# Substitutions in a minibinder against a Letm1 RBD domain-containing protein

The target was a Letm1 RBD domain-containing protein from Chaetomiaceae.

Target sequence: MAALLGLRVRSWTPGFMVRPRVRRRLEFLKVDDALLVAAGGASVLEEEELRLACTDRGVDVLGRGEGELRQVLERWLRLTDAQRLGEERREEAVRRLLLLKDTEWQG

Starting binder, a 77-residue minibinder: SSSEDEVIRLIASVLEEIDALARRMSSPSVQRVVRRALRKLERRVRRALSRGEPVEGLIDILMFARRVRIRVRRLAS

In silico complex, binder last:
Amino acid sequence: MAALLGLRVRSWTPGFMVRPRVRRRLEFLKVDDALLVAAGGASVLEEEELRLACTDRGVDVLGRGEGELRQVLERWLRLTDAQRLGEERREEAVRRLLLLKDTEWQG
Amino acid sequence: SSSEDEVIRLIASVLEEIDALARRMSSPSVQRVVRRALRKLERRVRRALSRGEPVEGLIDILMFARRVRIRVRRLAS
């Protein structure tokens, strides 16, 4: 069964839907990312806003300086760029960065 | 119910402010993204009302709209 079907295929659909709260967070970030990109990127945010934007994206902001966090947010925007990825792949990238505890991207 | 009506009024107020801010923006690309976000939010409200969603769903929409307003206020300043 497993070897034959490749059901080890990393069941991309674990048999149940994404929780509503997670879906709403993903929907918000889609809008917020689009606003930031249209406005010119992370440079438009002042420090307090920058820390909140990073927190919204799952970044541990404690002990990190403004310049570092700005670079982290810019990396998020590049990794989740809908024009490069398309909407489906963007959503997968966001889920990976937020939900799979992949923190290497945060630097 | 009266709590639902209050949340709906609050949502409408937030969306009206976002729209007013969008009209003052000089960047066409930013303005386009803001207006798209407005249309999406309006659709979510209409959908929630037609489906009879509990007030918690409307509160979620309100909180979403308030976060968008914060960003839009920043971009309009």

Every structure and every change in binding described here was computed, not measured.

## V34->A, R44->Q, R67->D and L75->M

The first candidate combined V34->A, R44->Q, R67->D and L75->M; relative to the baseline, the starting binder, predicted binding deteriorated sharply. On binder helix 3, R67 had formed a salt bridge with target D56, and aspartate put like charges together instead. M75 lost leucine's contact with target V44. On helix 2, Q44 reduced a salt bridge with target E27 to a hydrogen bond, while A34 remained peripheral. The charge reversal was a plausible culprit, though it was not isolated.

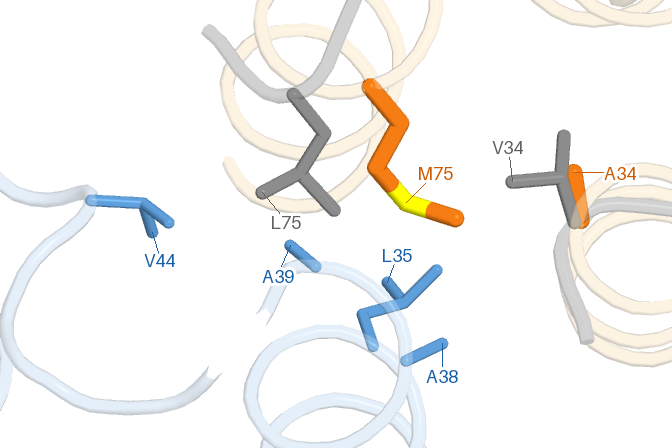
L75->M and V34->A near target L35, A38, A39 and V44, with old side chains in gray, new ones in orange and target residues in blue. The close-ups each come from a single predicted structure, whose polar contacts are dashed; some don't hold up in repeat predictions, and the text doesn't count them.

## F64->M

For the F64->M candidate, predicted binding stayed about the same. The phenylalanine on binder helix 3 had rested against target E27, F28 and V31, whereas methionine only grazed them. Those aromatic contacts were apparently dispensable, but with no gain, the baseline stayed.

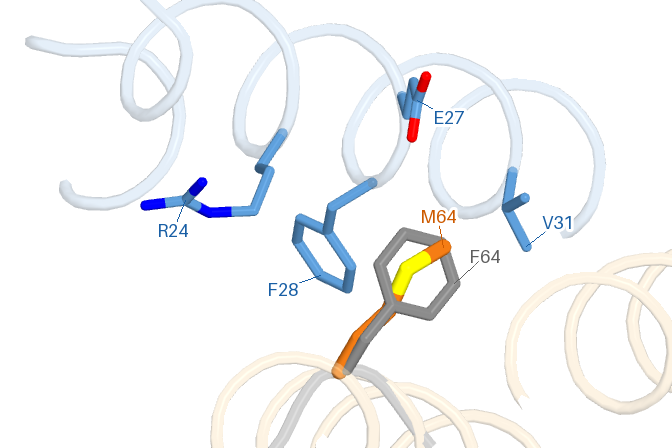
F64->M beside target R24, E27, F28 and V31.

## R35->M, R51->G, F64->M and L75->A

Applied together, R35->M, R51->G, F64->M and L75->A yielded a much looser predicted binder. It had no reliable placement on the target. Binder R35 and R51 had made no consistent contact, and M64 had been tolerated alone. Suspicion therefore fell on shrinking L75, which had covered target L35, A39 and V44, although glycine could also have destabilized helix 2.

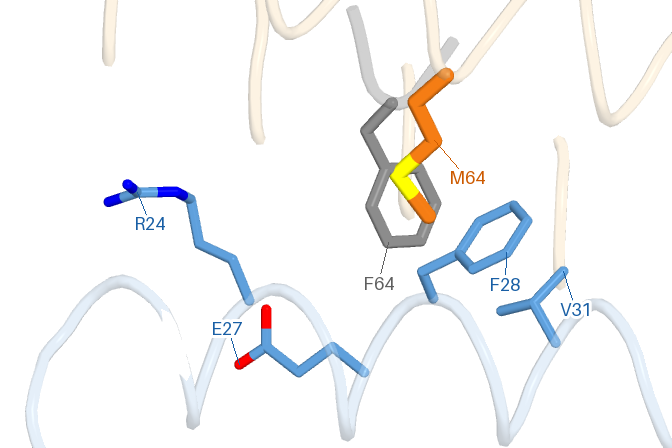
F64->M with target R24, E27, F28 and V31.

## D60->N, F64->W, R67->Q and R74->L

When the binder carried D60->N, F64->W, R67->Q and R74->L, its computed affinity fell steeply. Binder D60, R67 and R74 had paired with target R24, D56 and E49, respectively, and their neutral replacements could not form those salt bridges. W64, despite its size, packed only against target E27. The combined loss of charge pairing and nonpolar contact may have been too much.

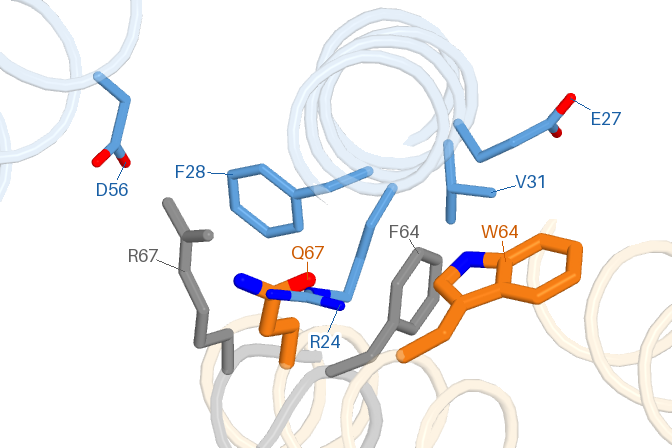
F64->W and R67->Q near target R24, E27, F28, V31 and D56.

## S29->G, D60->S, R67->Y and R71->Y

In silico, the affinity of the candidate with S29->G, D60->S, R67->Y and R71->Y declined far below the baseline. No convincing bound arrangement emerged. Binder R71 had lain across target L35 and L36 while pairing with D32, a double role suited to arginine's long stem and charged tip. Tyrosine offered only the packing. The charges at binder positions 60 and 67 disappeared too, while S29 had merely brushed target A38.

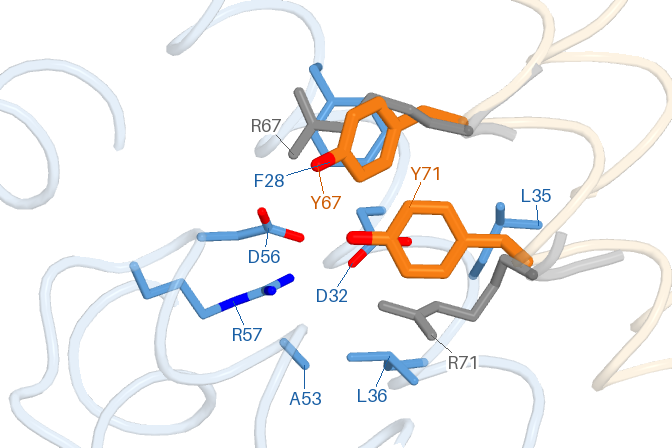
R71->Y and R67->Y, overlaid on the earlier design's pose, near target F28, D32, L35, L36, D56 and R57.

## V30->M, F64->I, R67->K and R71->E

Next came V30->M, F64->I, R67->K and R71->E; predicted binding was far weaker than the baseline's. The binder's position became uncertain. K67 conserved its charge, but E71 put an acid where arginine had paired with target D32, suggesting repulsion. The other substitutions reshaped side chains that had packed around target A38 and F28, so the cause remained unresolved.

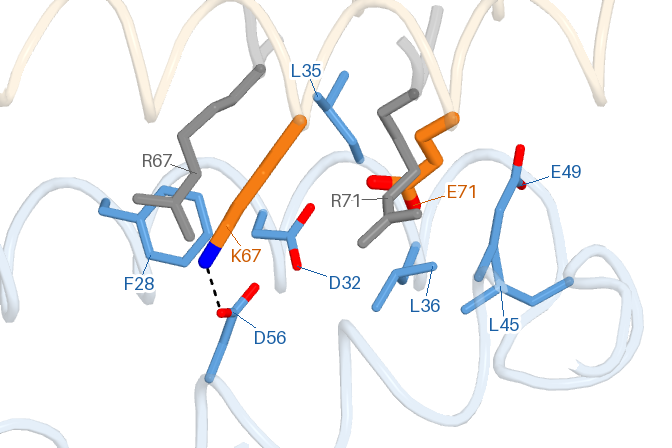
R71->E and R67->K near target F28, D32, L35, L36 and D56.

## V33->R, V34->I, D60->Y and R74->M

For the candidate with V33->R, V34->I, D60->Y and R74->M, modelled binding deteriorated greatly. It found no dependable docking position. On binder helix 2, V33 had sat against target A34 and L35, a nonpolar surface with little to offer arginine's charge. I34 enlarged its neighbor, while Y60 and M74 removed the partners of target R24 and E49. Any of these could have contributed.

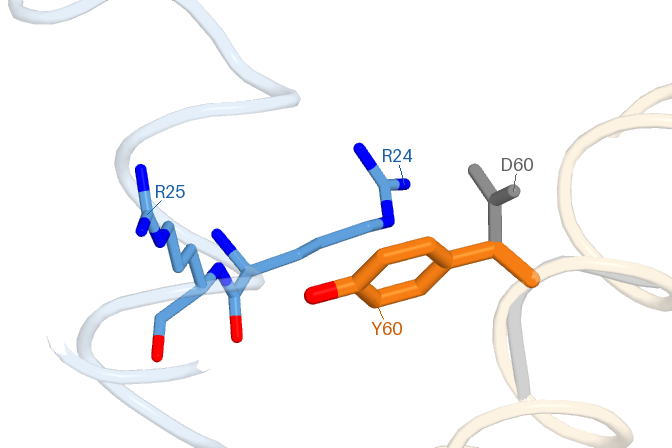
D60->Y, overlaid on the earlier design's pose, beside target R24 and R25.

## V34->I, R44->K, R71->Q and L75->F

The substitutions V34->I, R44->K, R71->Q and L75->F produced a far looser binder in the prediction. Much of the interface survived: binder K44 still paired with target E27, I34 still skimmed L35, and F75 added L36 to leucine's contacts. Binder Q71, however, lay against target F28 and D32 without a salt bridge. Broader packing at position 75 did not rescue the combination.

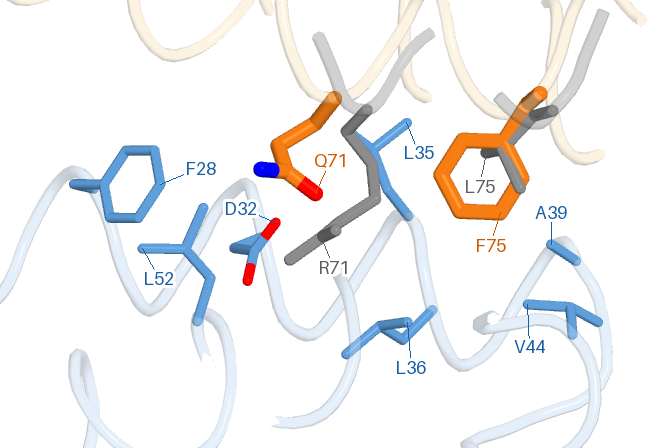
R71->Q and L75->F among target F28, D32, L35, L36, A39 and V44.

## S29->W, V33->F, R67->L and R74->N

With S29->W, V33->F, R67->L and R74->N in the binder, expected affinity dropped heavily. The complex could not be modelled with confidence. Large rings replaced small side chains facing target A34, L35 and A38, possibly crowding the helices apart. Binder helix 3 also gave up the arginines that had paired with target D56 and E49.

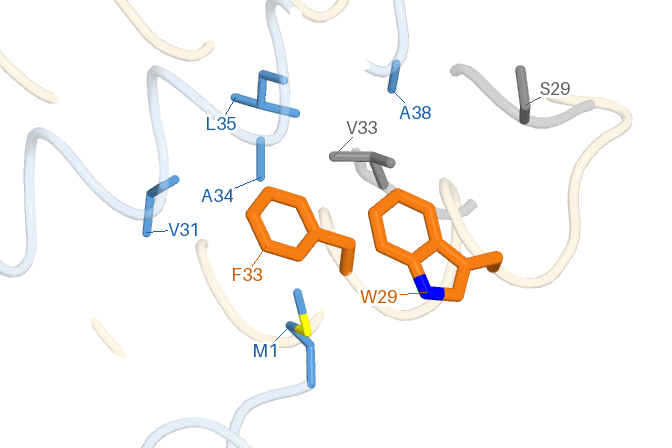
V33->F and S29->W near target V31, A34, L35 and A38.

## F64->W, R71->Y, R74->E and L75->Q

In silico, combining F64->W, R71->Y, R74->E and L75->Q left affinity far short of the baseline. No binding mode was well supported. Binder E74 brought a negative charge to the position facing target E49, and Q75 put a polar amide where leucine had met nonpolar residues. Both looked like mismatches, but their effects could not be separated from those of the larger ring at 64 or the lost charge at 71.

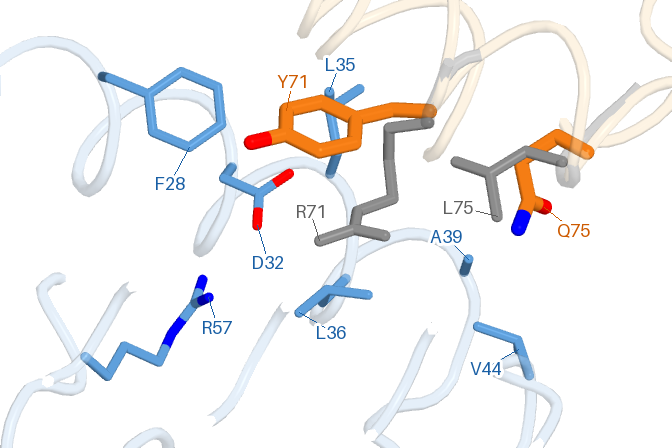
R71->Y and L75->Q, overlaid on the earlier design's pose, near target D32, L35, L36, A39 and V44.

## V33->P, V68->I, V72->R and R74->E

This candidate carried V33->P, V68->I, V72->R and R74->E; against the baseline, predicted binding worsened substantially. Its placement was unresolved. Proline lacks the backbone hydrogen that a helix needs and may have distorted binder helix 2. R72 introduced charge near target L35, and E74 again reversed the charge opposite E49. Any effect of I68, a modest enlargement facing target F28, was obscured.

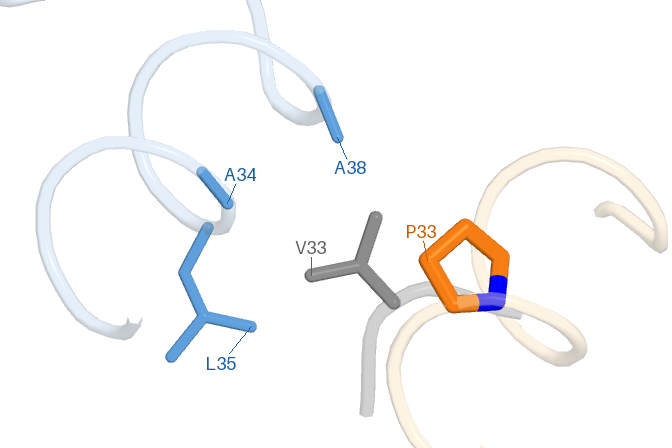
V33->P, overlaid on the earlier design's pose, beside target A34, L35 and A38.

## V34->F

For the V34->F candidate, computed binding deteriorated severely. Valine on binder helix 2 had made only glancing contact with target L35, yet phenylalanine left no credible bound structure. That contact alone did not explain the result. The ring may have lacked room, either at the interface or between the binder's own helices.

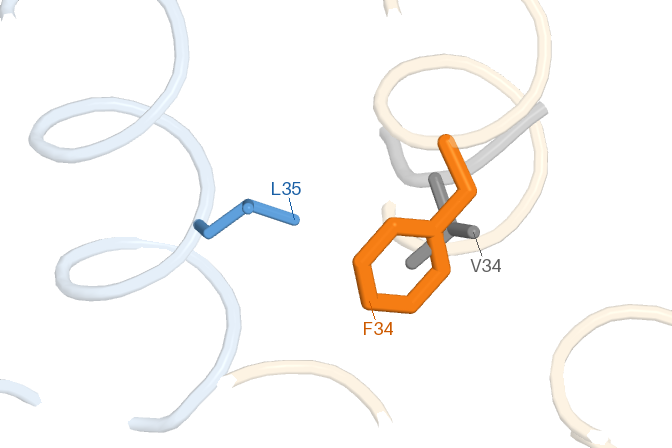
V34->F beside target L35.

## V30->M, V33->L, R71->I and L75->W

Applied to this binder, V30->M, V33->L, R71->I and L75->W gave a much weaker predicted interaction. The partners had no well-defined arrangement. Binder positions 30, 33 and 75 all grew around the target patch containing L35, A38 and A39, which may have overfilled it. I71 also removed the charge that had paired with target D32. No substitution could be judged individually.

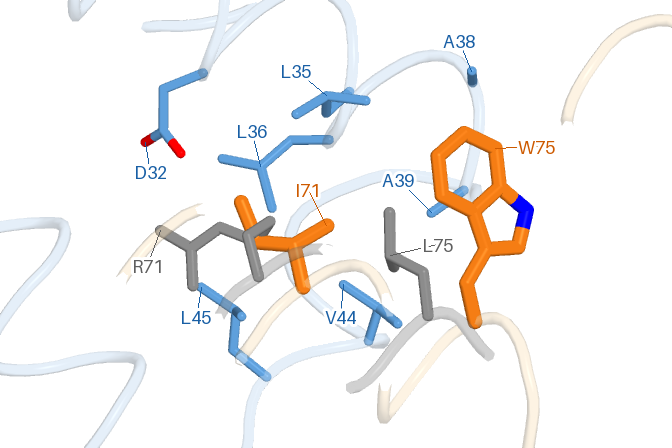
R71->I and L75->W near target D32, L35, L36, A39 and V44.

## S29->R, V34->I, R67->M and L75->Y

Once the binder carried S29->R, V34->I, R67->M and L75->Y, its predicted affinity fell a long way. Binder R29 gained packing against target A38, and I34 stayed marginal. M67 kept contact with target F28 but lost the salt bridge to D56, which binder R71 picked up as it left L35. Y75 touched target L35 and L36 but no longer A39 or V44, suggesting that the ring fitted leucine's site poorly.

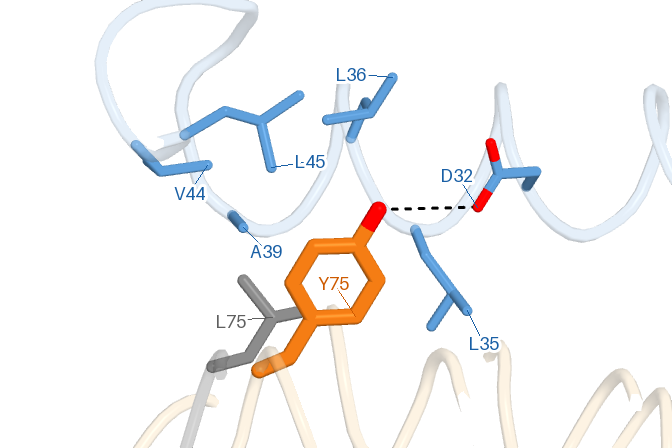
L75->Y among target D32, L35, L36, A39, V44 and L45.

## V33->L

In silico, the V33->L candidate's affinity improved over the baseline. Like valine, leucine packed against target A34 and L35, but it has longer reach and favors helices more. Elsewhere, binder R44, R67 and R74 gained packing against target R24, L52 and V44, respectively, while V30 left target A38 and A39 and R74 stopped packing on E49. A subtly better seating of the helices may have explained the gain. L33 was carried forward in the new baseline.

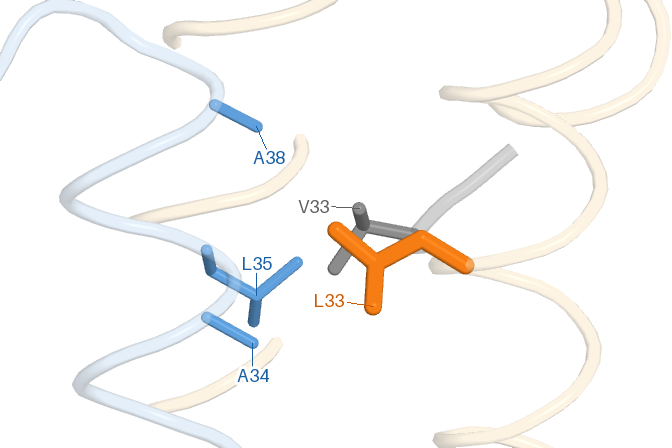
V33->L beside target A34, L35 and A38.

## R44->F, R47->E, F64->M and V68->I

The next candidate added R44->F, R47->E, F64->M and V68->I; relative to the L33 baseline, predicted binding improved. Binder R44 had sat close to the like-charged target R24. Phenylalanine removed that pairing and packed against target R24, E27 and F28. Binder M64 traded contacts with target E27 and V31 for R24 while keeping F28. I68 settled against target F28 and L35, where valine had only brushed V31 and L35. E47, like the arginine before it, made no steady contact.

The binder also shifted: its K40 formed a salt bridge with target E27, and its R51 reached P20, albeit near R24's positive charge. Better nonpolar coverage around target F28 was a reasonable explanation, but credit belonged to the group. All four substitutions joined the baseline.

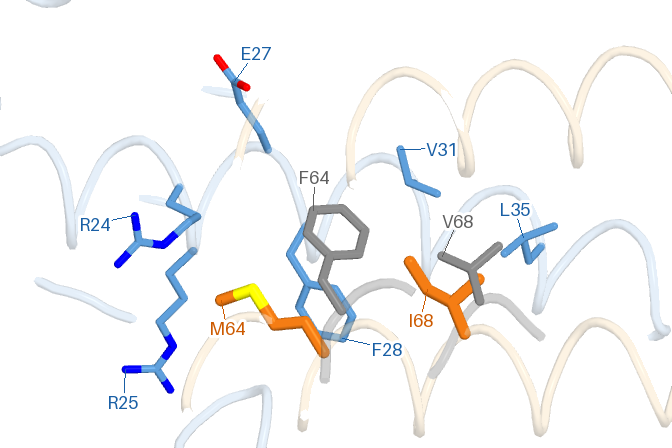
F64->M and V68->I near target R24, E27, F28, V31 and L35.

## G57->D

For the G57->D candidate, predicted binding was essentially unchanged. Glycine on binder helix 3 had scarcely reached target R24, whereas aspartate formed a salt bridge with R21. Water competes for such pairs at an interface's edge, which may explain the lack of benefit. The substitution was not kept.

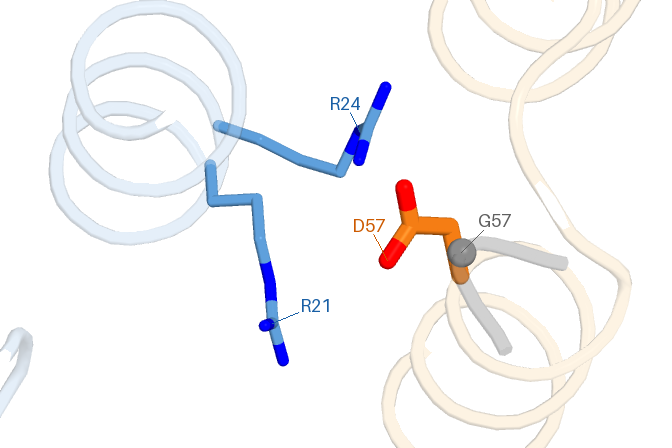
G57->D beside target R21 and R24.

## L75->K

Applied to the baseline, L75->K yielded a far looser predicted binder. Leucine near the end of binder helix 3 had rested on target A38 and A39; with lysine, no trustworthy complex emerged. Alanines cannot compensate a charge, and every other replacement here had also appeared in a poor candidate. Leucine's size and nonpolar character probably both mattered, and it was retained.

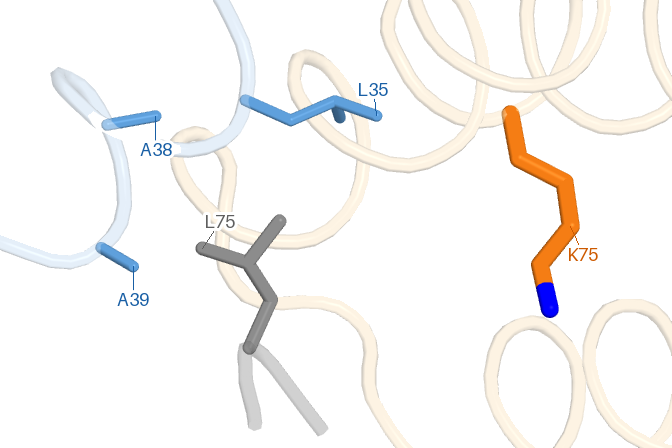
L75->K, overlaid on the earlier design's pose, near target L35, A38 and A39.

## The resulting design

The best design carried V33->L, R44->F, R47->E, F64->M and V68->I. Its predicted binding was far better than the starting binder's, and its interface was modelled with confidence.

Final sequence: SSSEDEVIRLIASVLEEIDALARRMSSPSVQRLVRRALRKLERFVREALSRGEPVEGLIDILMMARRIRIRVRRLAS

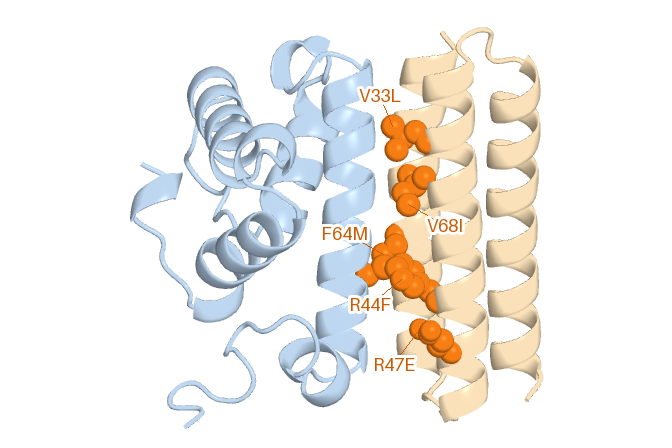
The whole final complex, with the target in pale blue, the binder in pale orange and side chains that differ from the start as orange spheres.

## What this target wants from a binder

The predictions favored nonpolar coverage of the target helix running through F28 and L35. Binder L33 met target A34 and L35, and binder L75 covered A38 and A39; these leucines had the clearest support from single substitutions. Around target F28, the favored set was an aromatic at binder position 44, methionine at 64 and isoleucine at 68, supported only as a combination.

Complementary charges bordered that packing. Binder K40 and R43 paired with target E27, and binder E53 with target R24. Binder R67 and R71 combined packing with salt bridges to target D56 and D32, while R74 hydrogen-bonded to the backbone of target V44. Every candidate that replaced one of these three arginines fared much worse, though always alongside other substitutions.

The predictions argued most directly against a bulky ring at binder position 34 and a positive charge at 75. Less certainly, they disfavored acids facing target D32, E49 or D56, proline within helix 2, and enlarging several neighboring side chains at once. An extra peripheral salt bridge brought no clear predicted gain.